Interviewer: The target is a DUF669 domain-containing protein from an unclassified Mesorhizobium: MGIIASDKGGTFELPPVGVFPAICVQVIDLGTQTNEYQGEVSTVRQIRLAWELTGDDRLGSGASFQMKNKEPFLVTEIVTLSLNERANLRRLLEGWRGRPFTEDELKGFDIVNLLGKPCLLDIAQKAKLNGGTKSYVQSIKRWPSGEEPKAPYNQLLQFSLEEGDYRPEVYEGLTSWLKEKIALSPQWKERNGMTVTATPKKASDDAPFDDEIPF

The starting binder is: QLSEEDRKQIRELAERLERLLRSGDAKAAIEQLRKFMRAFERAMAGSDNQDEEDDGDNQESNFFIRLYARLLYGGASSLTEADQEFLRRFAQ

Designer: Every structure and binding effect here is computed, and none is measured.

Interviewer: Swap the binder's isoleucine 65 to leucine and arginine 70 to lysine. Does this mutant hold the target as well as before?

Designer: No, it is predicted to hold far less well, with no reliable placement. Ile65 rested against the target's Thr175, while Arg70 touched Gln155 and hydrogen-bonded to Tyr153's backbone. Both swaps are conservative, but either could disturb the fit.

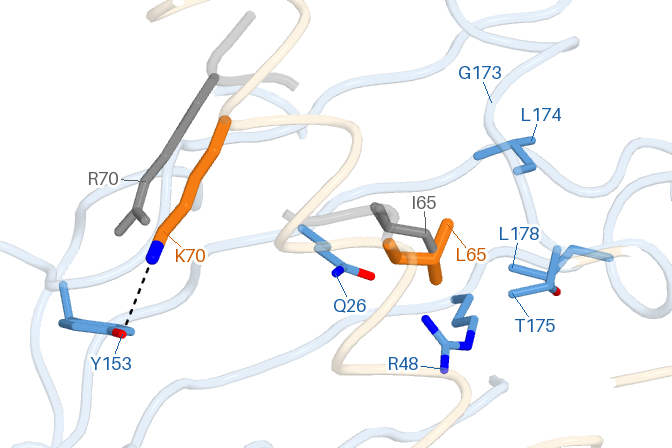
Isoleucine 65 to leucine and arginine 70 to lysine, with old side chains gray, new ones orange and target residues, including Tyr153 and Thr175, blue. Throughout, dashed lines are the polar contacts of just the one model drawn; only those that persist from model to model count as bonds in the text.

Interviewer: Are phenylalanine 40 to glutamine and methionine 44 to glutamine likely to strengthen binding?

Designer: No, they probably weaken it greatly, and the docking becomes uncertain. Phe40 had no lasting target contact and Met44 only grazed the target's Lys8. Losing these hydrophobic side chains may destabilize the binder itself.

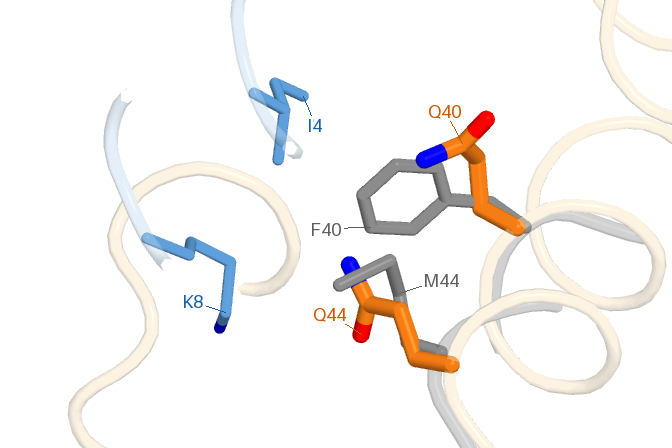
Phenylalanine 40 and methionine 44 to glutamine, overlaid on the earlier pose near target Ile4 and Lys8.

Interviewer: True or false: glycine 56 to alanine would boost affinity.

Designer: False; predicted affinity stays level. This loop glycine only brushed the target's Trp177, and alanine finds no steady partner. We keep the starting design as the reference.

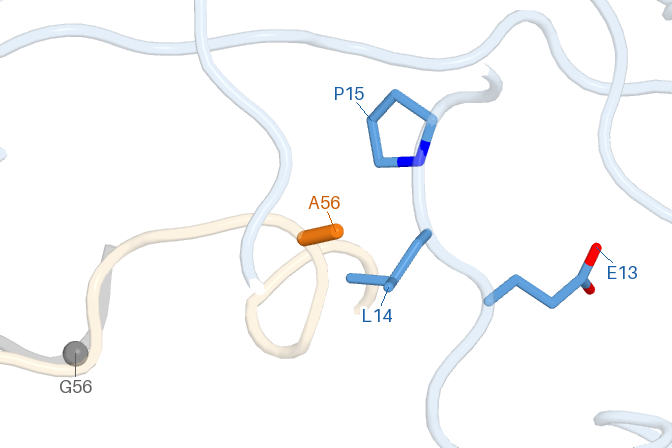
Glycine 56 to alanine near target Glu13, Leu14 and Pro15, with the old binder overlaid on the new pose.

Interviewer: With asparagine 62 to leucine, is binding tightened or loosened?

Designer: Tightened, the prediction suggests. In helix 3, Asn62 hydrogen-bonded to the target's Arg48 and touched Leu74. Leucine lies against both Leu74 and Thr76, so a hydrophobic side chain seems to suit this strand. The binder's Asp55 also gains a salt bridge to Arg48. This becomes the reference.

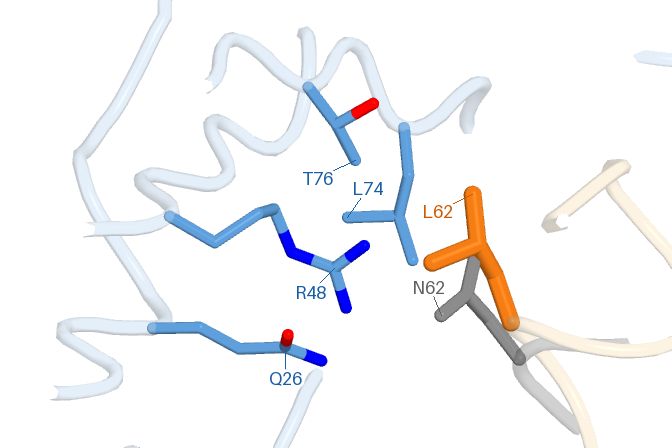
Asparagine 62 to leucine beside target Arg48, Leu74 and Thr76.

Interviewer: Does the alanine 45 to phenylalanine mutant bind more tightly than the reference?

Designer: No; modelled binding is weaker. Neither side chain has a steady target contact, but the binder's Asp51 and Glu53 lose contact with the target's Lys128 and Leu129, respectively. Extra bulk in helix 2 may shift the following loop.

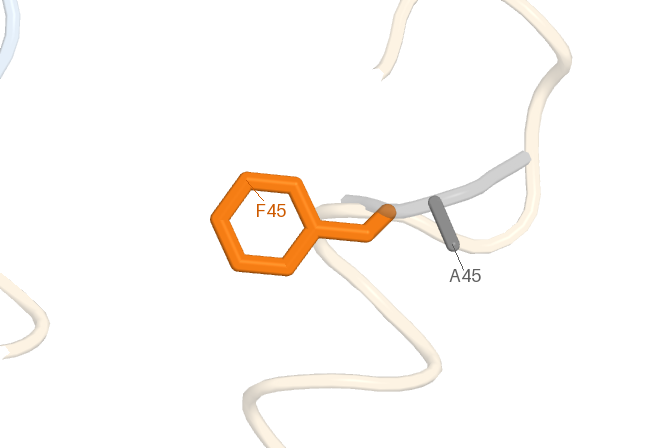
Alanine 45 to phenylalanine, with no target residue close enough to draw.

Interviewer: Does it bind better with arginine 34 to glycine and glutamate 60 to aspartate?

Designer: No, it is predicted to be worse. Position 34 loses the target's Glu172, and position 60 moves from the target's Phe12 to Gly10. Glycine may also loosen helix 2, but I can't separate the swaps.

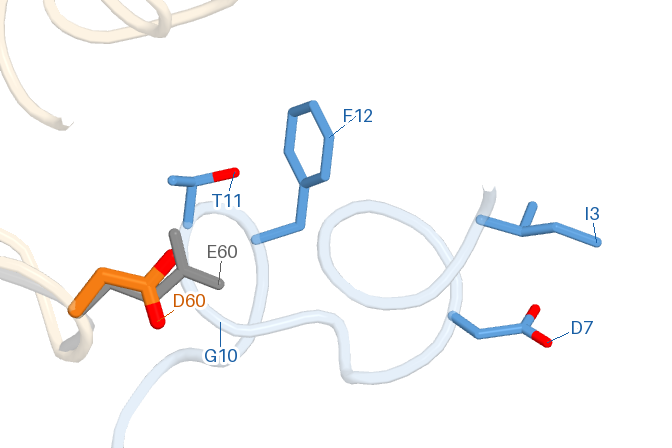
Glutamate 60 to aspartate near target Gly10 and Phe12.

Interviewer: Does the arginine 66 to valine mutant hold on as well as before?

Designer: No, its predicted hold is far weaker, with no dependable docking. Arg66 formed a salt bridge with the target's Glu71 and touched Leu74 and Asn154. Valine may lack the reach, and its branching near the backbone suits helices poorly.

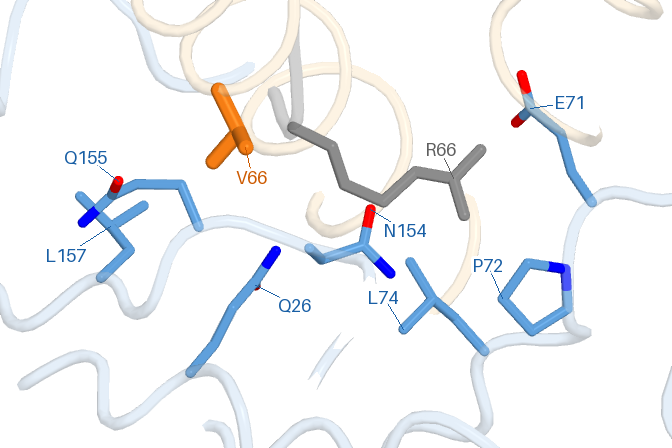
Arginine 66 to valine, overlaid on the earlier pose near target Glu71, Leu74 and Asn154.

Interviewer: Is glutamate 41 to threonine likely to strengthen binding?

Designer: No, it probably weakens it sharply, leaving the placement unresolved. From helix 2, Glu41 hydrogen-bonded to both the backbone and side chain of the target's Ser176. Threonine is presumably too short to do that.

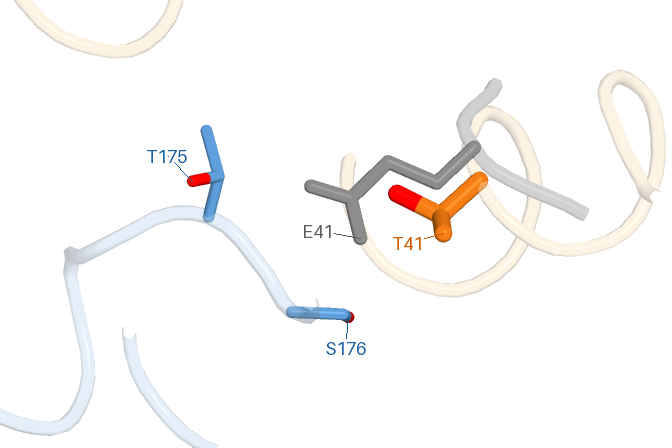
Glutamate 41 to threonine, overlaid on the earlier pose near target Thr175 and Ser176.

Interviewer: True or false: leucine 2 to tyrosine would boost affinity.

Designer: False; computed affinity stays level. Leu2 leaned on the target's Ile4, whereas tyrosine only skims Met1. This end of the binder seems to contribute little.

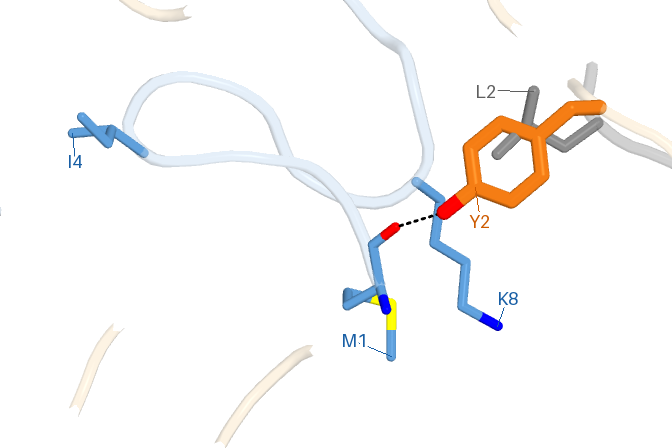
Leucine 2 to tyrosine near target Met1 and Ile4.

Interviewer: With phenylalanine 63 to tyrosine, is binding tightened or loosened?

Designer: Neither, in the prediction. Tyrosine sits more fully against the target's Glu71, but its hydroxyl gains no hydrogen bond to the target. Phenylalanine stays.

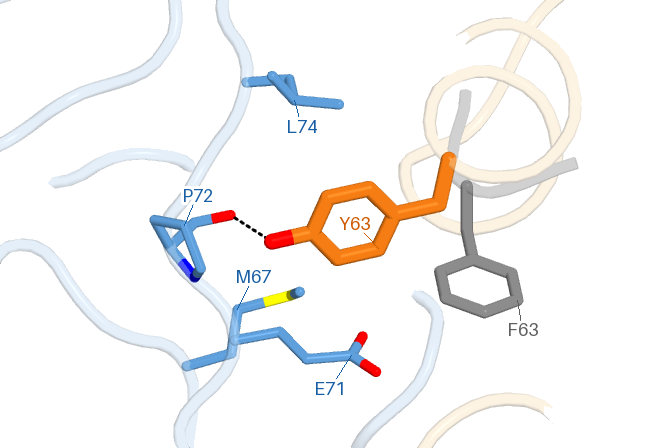
Phenylalanine 63 to tyrosine beside target Glu71.

Interviewer: Does the aspartate 55 to phenylalanine mutant bind more tightly than the reference?

Designer: No; predicted binding is much weaker. Asp55 paired with the target's Arg48, hydrogen-bonded to Thr76 and Trp177, and touched Ile78. Phenylalanine keeps none of this, and the binder's loop also loses contacts with the target's Lys128 and Leu129. A small acidic residue seems better suited here.

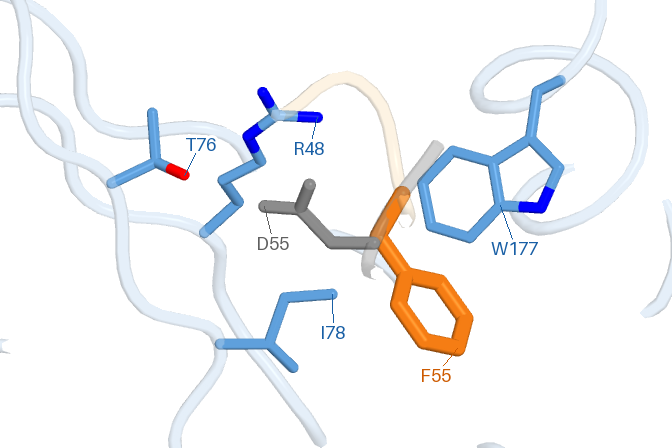
Aspartate 55 to phenylalanine near target Arg48, Thr76, Ile78 and Trp177.

Interviewer: Does it bind better with arginine 34 to glutamine and arginine 66 to isoleucine?

Designer: No, it is modelled as far worse, without a trustworthy arrangement. The arginines had met the target's Glu172 and Glu71, respectively. Isoleucine branches like valine, so I suspect position 66, though Gln34 could contribute.

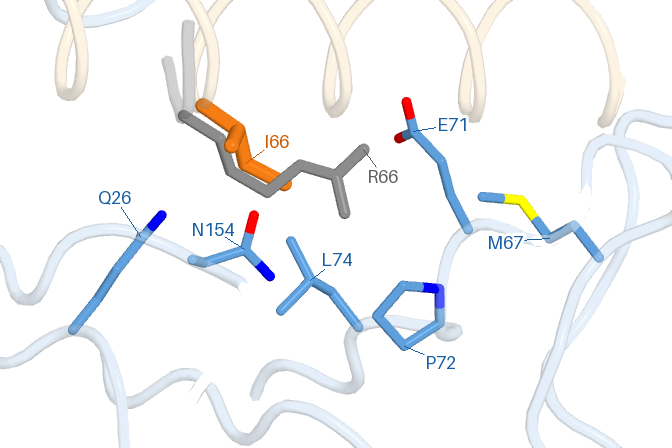
Arginine 66 to isoleucine, overlaid on the earlier pose near target Glu71 and Asn154.

Interviewer: Does the tyrosine 73 to glutamine mutant hold on as well as before?

Designer: No, the predicted hold is much poorer, and the binder has no clear placement. Tyr73 lay against the target's Gln155. Its broad ring probably provides a contact surface that flexible glutamine cannot.

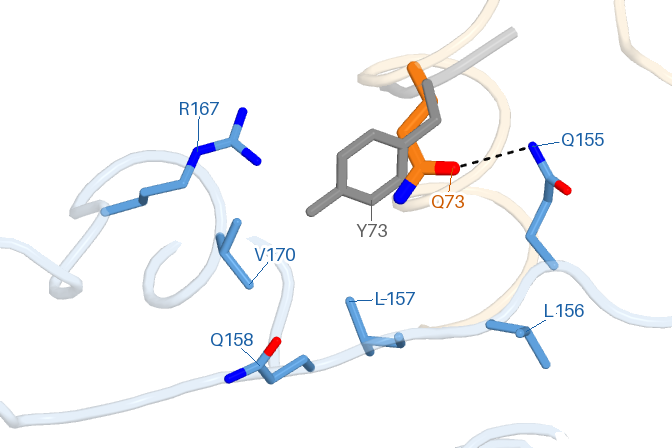
Tyrosine 73 to glutamine near target Gln155, Leu157 and Arg167.

Interviewer: Are arginine 34 to leucine and arginine 66 to glutamine likely to strengthen binding?

Designer: Yes, likely. Leu34 only grazes the target's Glu172 and Gly173. Gln66 gives up the Glu71 salt bridge, but keeps contact with the target's Asn154 and hydrogen-bonds to Gln155's backbone. The bridge is therefore dispensable, and a longer polar side chain may be what matters. Neither swap gets sole credit, and both enter the reference.

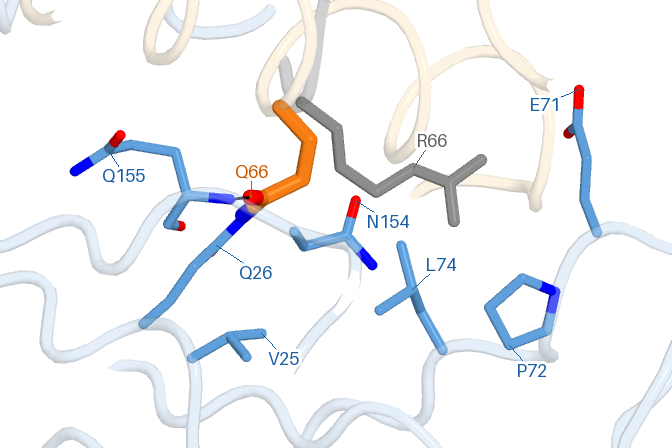
Arginine 66 to glutamine near target Glu71, Asn154 and Gln155.

Interviewer: True or false: glutamate 60 to arginine with tyrosine 73 to glutamine would boost affinity.

Designer: False; predicted affinity drops steeply, and the docking is unreliable. Glu60 only brushed the target's Phe12, while Tyr73 covered Gln155 and Leu157. Gln73 was already damaging alone, so this says little about Arg60.

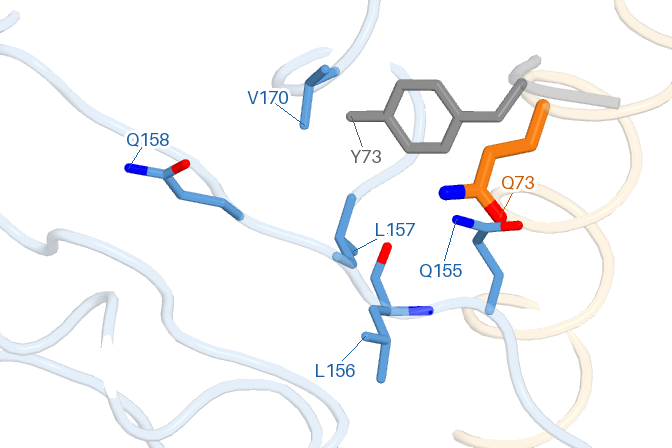
Tyrosine 73 to glutamine, overlaid on the earlier pose near target Gln155 and Leu157.

Interviewer: With asparagine 58 to tryptophan and phenylalanine 63 to tyrosine, is binding tightened or loosened?

Designer: Greatly loosened, the prediction suggests, with no settled position. Asn58 skimmed the target's Phe12, and Phe63 touched Glu71. Tyr63 was neutral in an earlier reference, so bulky tryptophan in the loop is the likelier cause.

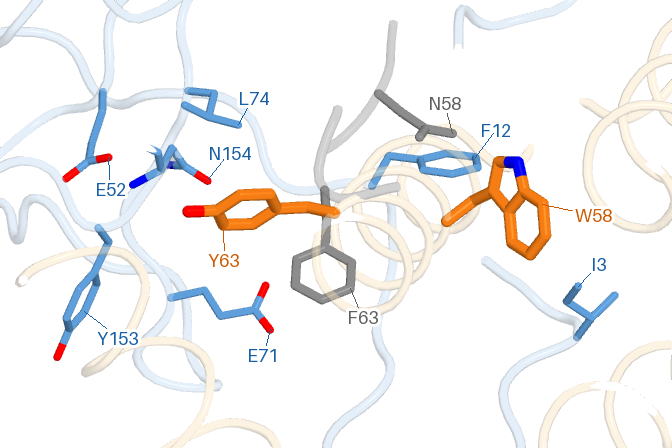
Asparagine 58 to tryptophan and phenylalanine 63 to tyrosine, overlaid on the earlier pose near target Phe12 and Glu71.

Interviewer: Does the isoleucine 10 to phenylalanine mutant bind more tightly than the reference?

Designer: Yes, it is predicted to bind more tightly, and we keep it. Neither residue at this helix 1 position touches the target steadily, so the contacts don't explain the gain.

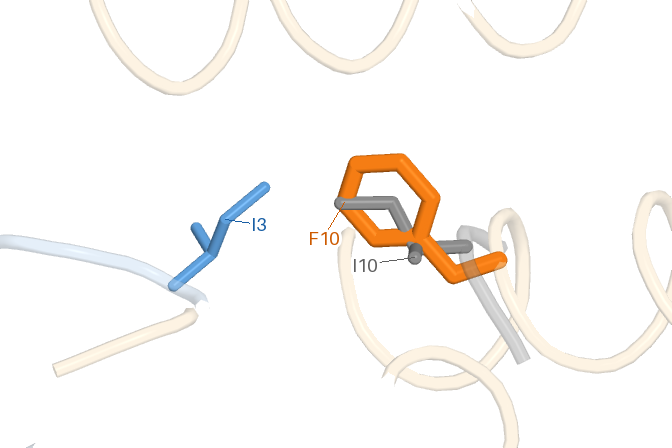
Isoleucine 10 to phenylalanine near target Ile3.

Interviewer: Which design is best overall?

Designer: That one, carrying Phe10, Leu34, Leu62 and Gln66. It is predicted to bind far better than the start, with a confidently modelled interface. Its sequence is: QLSEEDRKQFRELAERLERLLRSGDAKAAIEQLLKFMRAFERAMAGSDNQDEEDDGDNQESLFFIQLYARLLYGGASSLTEADQEFLRRFAQ

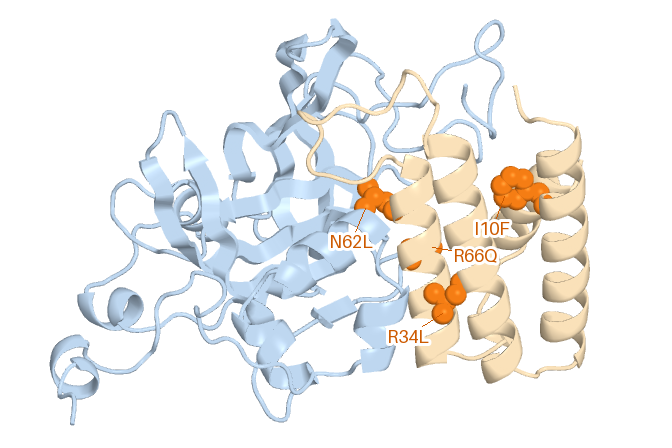
The final complex, with target pale blue, binder pale orange and changed side chains as orange spheres.

Interviewer: What does this target want from a binder?

Designer: The predictions favor a helix 3 with hydrophobic Leu62 against the target's Leu74 and Thr76, and aromatic Tyr73 against Gln155, Leu157 and Arg167. Beside the target's Asn154, position 66 seems to want glutamine or arginine. The binder's Ile65 and Arg70 are worth keeping, though they were only changed together.

They also favor Glu41 reaching the target's Ser176, and an acidic loop facing its Arg48 and Lys128. In the final model the binder's Asp57, rather than Asp55, pairs with Arg48, while Asp51 and Asp54 pair with Lys128.

They disfavor valine and probably isoleucine at binder position 66, shortening Glu41, losing Tyr73's ring, and making both Phe40 and Met44 polar. Bulky aromatics also look unfavorable at 45, 55 and probably 58.